# Minibinder mutations against a UPF0033 domain-containing protein

The target is a UPF0033 domain-containing protein from Rhodospirillales.

Target sequence: MTRSAAYVPDFNVQEEPRIAVLDITTEKCPMTFVRTRLALDGLPPGGLLAVRLKGEEPLKNISRSARALGHTILSDVPQPDGSVVLTLRKKQETPAS

Starting binder sequence: SFEIEALRERYKKEVEEAERWLKEQGYSEARVREIIDFMRDMYPEIIAEEAEKLARKKKKKNQ

Here is the predicted structure of the unmutated complex.
């Protein structure tokens, strides 16, 4: 049982996005920050998180905290309903010195 | 200033609310401390930014 095939053909109708998703549009601070932090902490290095949020304060605070933790903001895409989808990449492993 | 002090008080209450919520969810003391300490470090930077904005507005008013 040691085959190296990563592909399983009996799932050919399944789409495979590898992005964790968090919707906090109904949350308010501090829960917007807390829930985002917990989601990022649960990702492997280099993992992706898409956060749907609403409001300038959560956008500012989450963006600031992600940068301070060493994560990367890949995009922020405004939505017609006034929300924003913020895409984050979890910090990669630090190379050995 | 009254605006900055009100903001400090609001953030203090938010940190306390987050800590209580995390403990109620069953997160370890170490995990709670890590998240809460980060919040305590971040909020003073936000407050300093707001204080700078208010000082700049007062300068423009006086000119």
């Amino acid at each position: 049982m040691t085959r190296s095939a990563a592909y399983v053909p009996d799932f050919n109708v399944q789409e495979e996005p590898r992005i964790a998703v968090l919707d906090i549009t109904t949350e308010k601070c501090p829960m917007t920050f807390v829930r985002t932090r917990l989601a990022l902490d649960g990702l492997p290095p280099g993992g992706l998180l898409a956060v749907r949020l609403k409001g300038e304060e959560p956008l500012k605070n989450i963006s600031r905290s992600a940068r301070a933790l060493g994560h990367t903001i890949l995009s922020d895409v405004p939505q017609p309903d006034g929300s924003v989808v913020l895409t984050l990449r979890k910090k990669q492993e630090t190379p050995a010195s | 200033s009254f605006e900055i002090e009100a903001l400090r008080e609001r953030y203090k209450k938010e940190v306390e609310e987050a800590e209580r919520w995390l403990k109620e969810q069953g997160y370890s003391e170490a995990r709670v401390r890590e998240i809460i300490d980060f919040m305590r470090d971040m909020y003073p930077e936000i407050i300093a930014e707001e204080a700078e904005k208010l000082a700049r507005k007062k300068k423009k008013k006086n000119q």

Every structure and binding effect described here is predicted by computation, not measured.

## Alanine in place of Ile46, lysine in place of Glu50

The first design puts alanine in place of Ile46 and lysine in place of Glu50, both in the binder's second helix, and the predicted verdict is roughly neutral for binding. Ile46 rests against the target's Arg64, which alanine only grazes, and position 50 has no lasting contact with either charge. New packing, including binder Met42 against target Ala68, may compensate. The starting sequence remains the template, the best design so far and the basis for the next mutation.

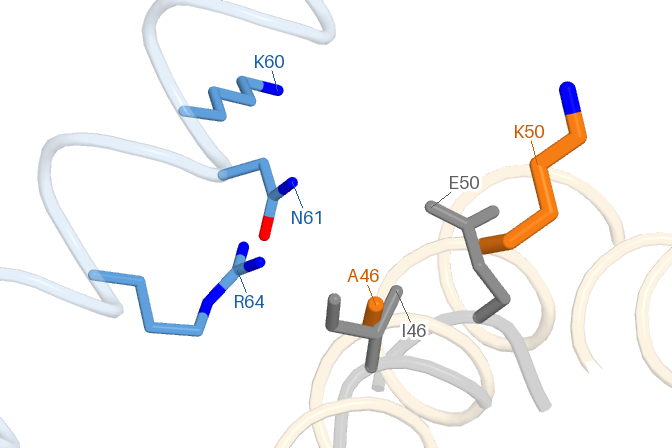
Alanine in place of Ile46 and lysine in place of Glu50 with target Lys60, Asn61 and Arg64, showing old side chains in gray, new ones in orange and target residues in blue. Each close-up shows one of several predicted models, with close polar atoms joined by dashes; the discussion ignores those that don't recur across predictions.

## Threonine in place of Ile35

Relative to the template, threonine in place of Ile35 is predicted to disfavor complex formation. From the second helix, isoleucine lies against the target's Arg37 and Leu38, whereas threonine only brushes Phe33 and Arg37. The smaller, more polar side chain probably covers this patch too poorly, and it is not kept.

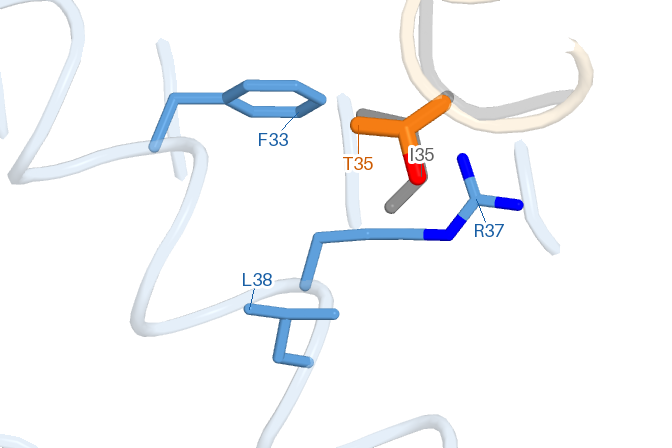
Threonine in place of Ile35, with target Phe33, Arg37 and Leu38.

## Asparagine in place of Tyr11, leucine in place of Met42

According to the model, asparagine in place of Tyr11 with leucine in place of Met42 decreases binding. The first helix loses a marginal contact with the target's Glu57, while Leu42 in the second keeps the target's Arg64 and adds Phe33 and Ser65. These contacts do not explain the decline, and the pair is dropped.

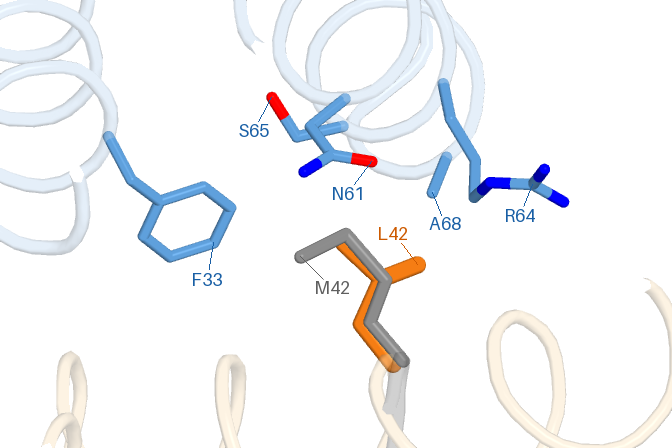
Leucine in place of Met42, with target Phe33, Arg64 and Ser65.

## Glutamate in place of Tyr27

Glutamate in place of Tyr27, in the loop between the binder's helices, is flagged as a possible no-op for predicted affinity. Tyrosine leans on the target's Leu38, which glutamate hardly reaches. New contacts elsewhere, including a salt bridge from binder Glu45 to target Arg64, may offset the loss. The template stays as it is.

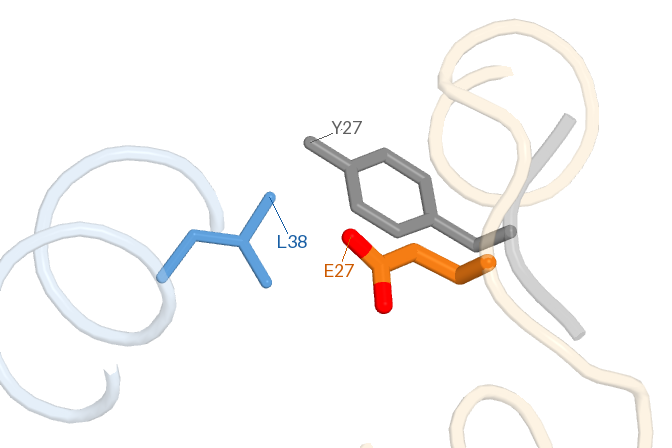
Glutamate in place of Tyr27, with target Leu38.

## Phenylalanine in place of Glu17

In the modelled complex, the design with phenylalanine in place of Glu17 binds more favorably than the template. Glutamate at this first-helix position touches the target's Pro30, and phenylalanine reaches both Pro30 and Met31. Both are nonpolar, so an aromatic ring plausibly suits them better than a carboxylate that prefers water. This design becomes the template.

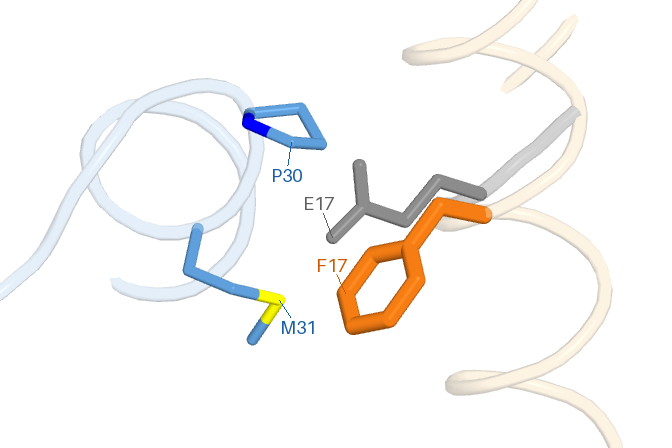
Phenylalanine in place of Glu17, with target Pro30 and Met31.

## Valine in place of Phe17, aspartate in place of Glu45

For valine in place of Phe17 with aspartate in place of Glu45, the predicted verdict is destabilizing for binding. Valine keeps the target's Pro30 but loses Met31. In the second helix, aspartate lacks the salt bridge that Glu45 makes with the target's Arg64. Either shorter side chain could be responsible, and neither is kept.

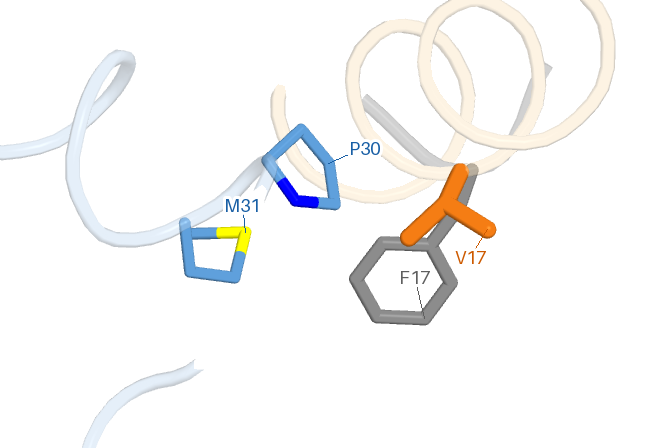
Valine in place of Phe17, with target Pro30 and Met31.

## Tyrosine in place of Phe17, glutamate in place of Ala18

Tyrosine in place of Phe17 together with glutamate in place of Ala18 seems, in the prediction, to strongly disfavor complex formation. In the template both first-helix residues meet the target's Pro30, and Phe17 also meets Met31. The new design cannot be placed reliably on the target and is discarded. A larger, charged residue at 18 may fit badly, but the tyrosine cannot be ruled out.

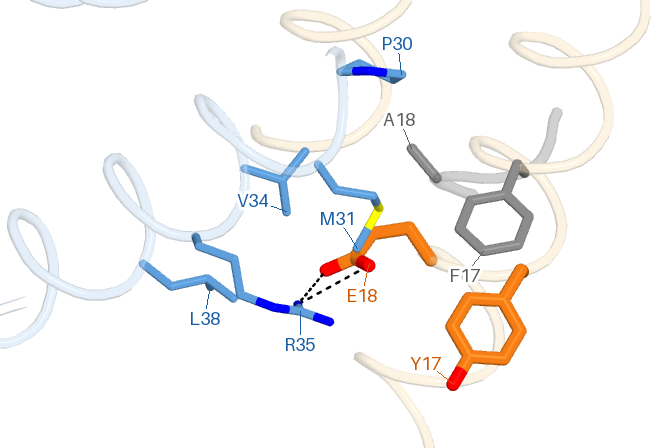
Tyrosine in place of Phe17 and glutamate in place of Ala18, with target Pro30, Met31 and Val34.

## Tyrosine in place of Glu34, valine in place of Ile35

The model indicates that tyrosine in place of Glu34 with valine in place of Ile35 sharply decreases binding. Tyr34, in the second helix, exchanges a salt bridge with the target's Arg37 for a hydrogen bond and lies against Arg37 and Asp41. Binder Arg31 loses its salt bridge to that aspartate, and Val35 only skims the surface. Lost charge pairing and thinner packing may both contribute, and the pair is set aside.

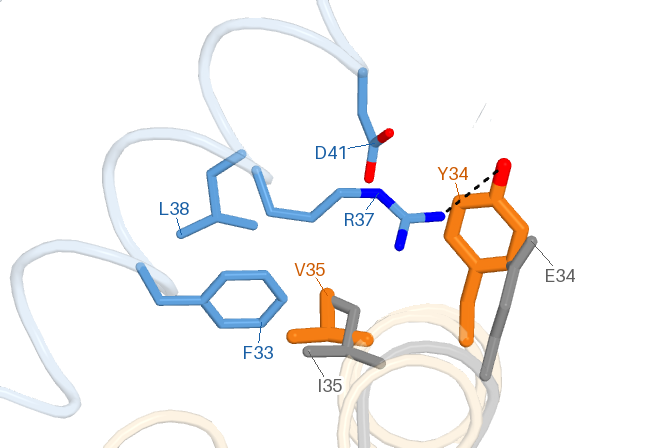
Tyrosine in place of Glu34 and valine in place of Ile35, with target Arg37, Leu38 and Asp41.

## Histidine in place of Phe38

Histidine in place of Phe38 is flagged for a possible loss of predicted affinity. This second-helix phenylalanine sits among the target's Phe33, Ser65, Ala68 and Leu69. Histidine gains a hydrogen bond to Ser65 but loses Ala68, and the salt bridge from binder Glu34 to target Arg37 disappears. The mostly nonpolar site appears to prefer the larger, more hydrophobic ring, so Phe38 stays.

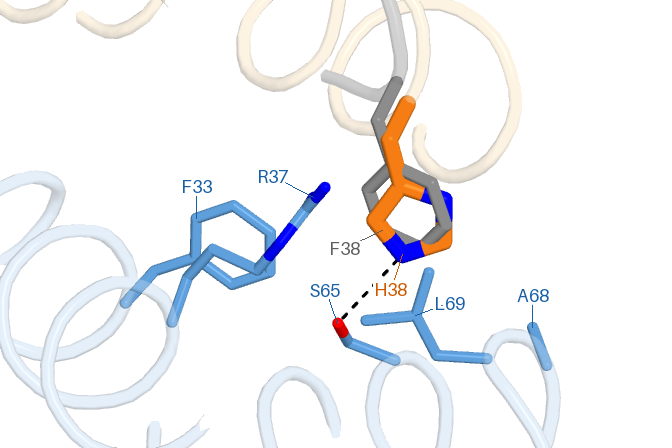
Histidine in place of Phe38, with target Phe33, Ser65, Ala68 and Leu69.

## Proline in place of Ala18, lysine in place of Tyr27

With proline in place of Ala18 and lysine in place of Tyr27, the modelled design binds far less favorably than the template. Lys27 preserves the loop's contact with the target's Leu38, but position 18 moves from target Pro30 to Met31 and Val34. Despite gains elsewhere, binder Glu14 loses target Cys29 and Phe17 loses Pro30. Proline lacks a backbone amide hydrogen and may distort the first helix, though it is not tested alone. Neither mutation is kept.

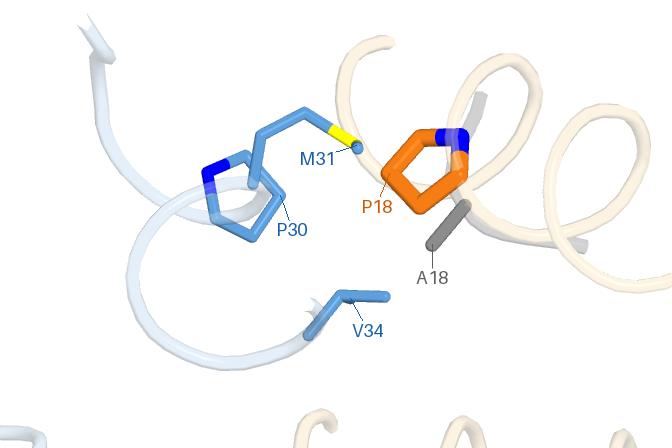
Proline in place of Ala18, with target Pro30, Met31 and Val34.

## Leucine in place of Arg10, leucine in place of Trp21

Leucine in place of both Arg10 and Trp21 receives a predicted verdict of strongly destabilizing for binding. In the template's first helix, Arg10 pairs with the target's Glu57, and Trp21 spans its Met31, Val34 and Leu38. No dependable arrangement of the new complex emerges. Leucine offers neither the charge nor the broad ring, and either absence could matter. The template is unchanged.

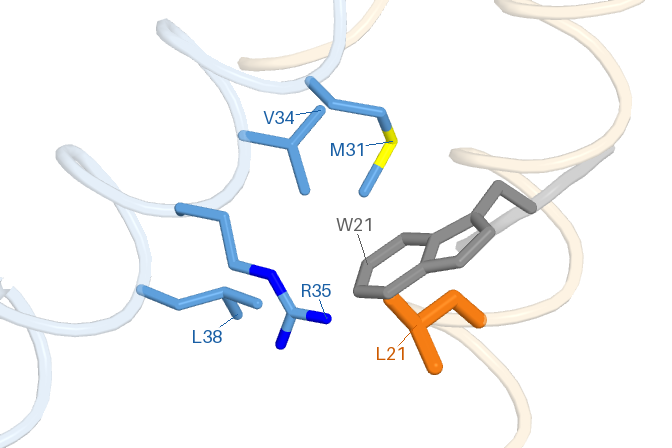
Leucine in place of Trp21, with target Met31, Val34 and Leu38.

## Alanine in place of Arg10, isoleucine in place of Met42

Compared with the template, alanine in place of Arg10 with isoleucine in place of Met42 is expected to disfavor complex formation heavily. Alanine gives up the salt bridge to the target's Glu57, and isoleucine keeps the target's Ser65 but loses Arg64. Both designs that replace Arg10 do badly, which suggests its charge matters, although each carries a second mutation. This one is also dropped.

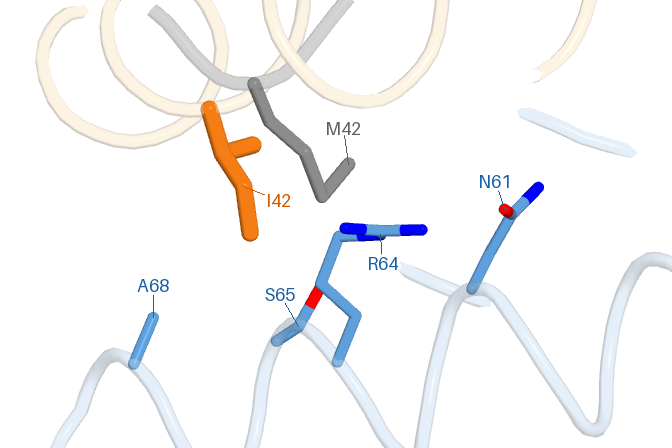
Isoleucine in place of Met42, with target Arg64 and Ser65.

## Lysine in place of Arg31, serine in place of Glu34

According to the model, lysine in place of Arg31 with serine in place of Glu34, both in the second helix, increases binding. Lysine retains the salt bridge to the target's Asp41, with less packing, and serine hydrogen-bonds to the target's Arg37 where glutamate forms a salt bridge. Binder Ile35 regains contact with target Leu38. The smaller side chains may let the helix settle better, but neither can be credited alone. This design becomes the template.

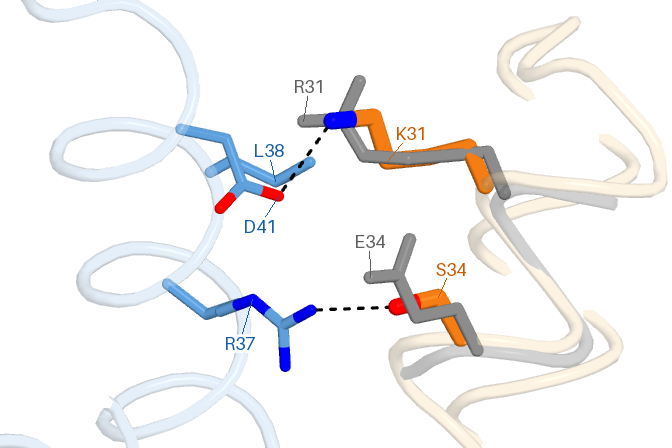
Lysine in place of Arg31 and serine in place of Glu34, with target Arg37, Leu38 and Asp41.

## Histidine in place of Phe38, serine in place of Lys57

Histidine in place of Phe38 with serine in place of Lys57 draws a flag for a possible drop in predicted affinity. Histidine again hydrogen-bonds to the target's Ser65 and loses Ala68. Binder position 57, late in the second helix, has no persistent target contact before or after, making histidine the likelier cause. Neither is adopted.

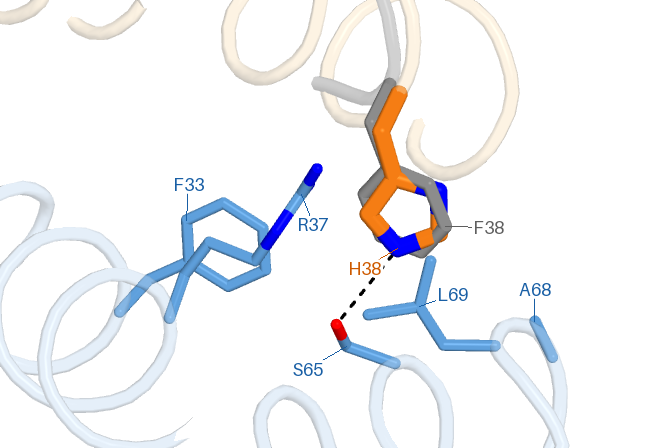
Histidine in place of Phe38, with target Phe33, Ser65, Ala68 and Leu69.

## Histidine in place of Phe38, on the current template

In the computed complex, histidine in place of Phe38 alone binds less favorably than the template. The same exchange of target Ala68 for a Ser65 hydrogen bond occurs, while binder Met42 picks up target Phe33. Histidine is therefore enough to cause a predicted loss without the mutation at 57, and phenylalanine stays.

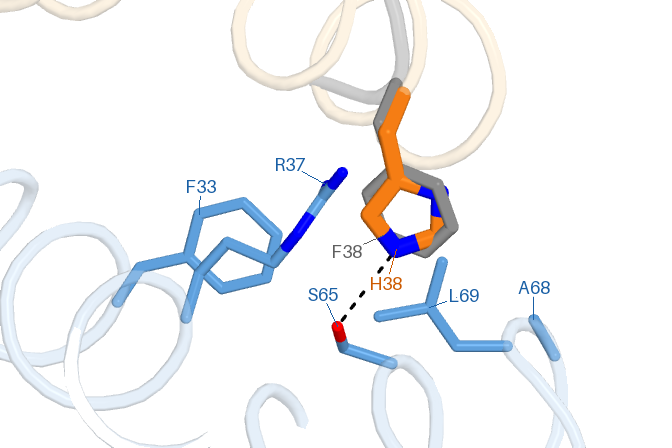
Histidine in place of Phe38, with target Phe33, Ser65, Ala68 and Leu69.

## Histidine in place of Phe38, alanine in place of Lys53

The predicted verdict on histidine in place of Phe38 with alanine in place of Lys53 is destabilizing for binding. Histidine keeps its Ser65 hydrogen bond and Leu69 contact on the target but loses Phe33 and Ala68. Alanine removes a second-helix positive charge close to the target's Lys60. Any relief from that repulsion does not rescue the design, which is dropped.

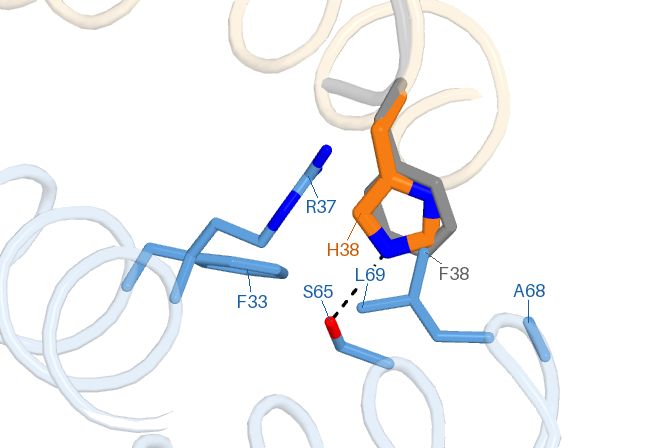
Histidine in place of Phe38, with target Phe33, Ser65, Ala68 and Leu69.

## Methionine in place of Phe38, phenylalanine in place of Met39

Methionine in place of Phe38 with phenylalanine in place of Met39 is predicted to disfavor complex formation. Met38 loses the target's Ala68, while Phe39 extends beyond the target's Phe33 to Cys29 and Pro30. Although Trp21 and Ile35 gain contacts, binder Arg10, Glu14 and Phe17 lose target Glu57, Cys29 and Pro30, respectively. The new ring may displace the first helix. The template stands.

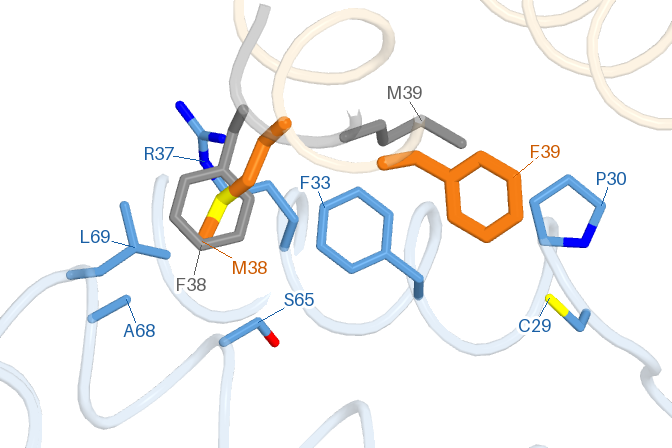
Methionine in place of Phe38 and phenylalanine in place of Met39, with target Cys29, Pro30, Phe33 and Ala68.

## Threonine in place of Ile47

By the model's account, threonine in place of Ile47 decreases binding. Neither residue at this second-helix position maintains contact with the target, so the interface offers no explanation. Isoleucine may support the binder's own fold, and it is retained.

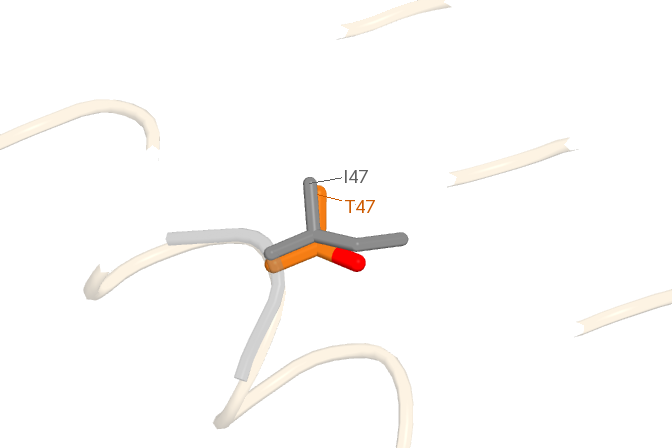
Threonine in place of Ile47, with no target residue near enough to draw.

## Isoleucine in place of Met39

Isoleucine in place of Met39 is flagged for a possible large loss of predicted affinity. It keeps the target's Phe33 and adds Pro30, and binder Trp21 and Tyr43 gain target Arg35 and Cys29. Yet Arg10, Glu14 and Phe17 lose the same contacts as with Phe39. Flexible, unbranched methionine may fit here without shifting the first helix, where a branched or ringed side chain does not. The mutation is not kept.

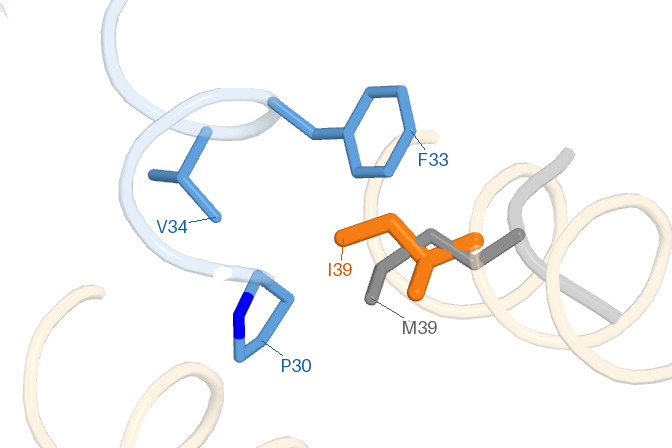
Isoleucine in place of Met39, with target Pro30, Phe33 and Val34.

## The resulting design

The best design overall carries phenylalanine in place of Glu17, lysine in place of Arg31 and serine in place of Glu34. It is predicted to bind better than the starting design, with a confidently modelled interface.

Final binder sequence: SFEIEALRERYKKEVEFAERWLKEQGYSEAKVRSIIDFMRDMYPEIIAEEAEKLARKKKKKNQ

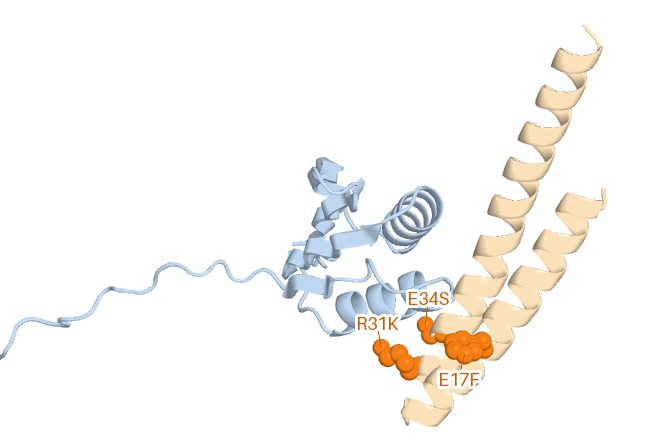
The whole final complex, with the target in pale blue, the binder in pale orange and side chains that differ from the start as orange spheres.

## What this target wants

The predictions favor broad nonpolar coverage. On the binder's first helix, Phe17 covers target Pro30 and Met31, and Trp21 covers Met31, Val34 and Leu38, though the tryptophan is never changed alone. On the second, single mutations support Ile35 against target Arg37 and Leu38, Met39 against Phe33, and Phe38 among Phe33, Ser65, Ala68 and Leu69.

Around this packing, they favor keeping binder Arg10 opposite target Glu57, and Lys31 together with Ser34 opposite Asp41 and Arg37. That evidence comes from paired mutations. Binder positions 27, 46 and 50 appear more tolerant.

They argue against histidine at binder position 38, threonine at 35 or 47, and isoleucine at 39. Less certainly, they also disfavor proline or glutamate at 18, phenylalanine at 39, and leucine or isoleucine at 42. Above all, avoid a local gain in contact that costs the first helix its hold on the target's Cys29, Pro30 and Glu57.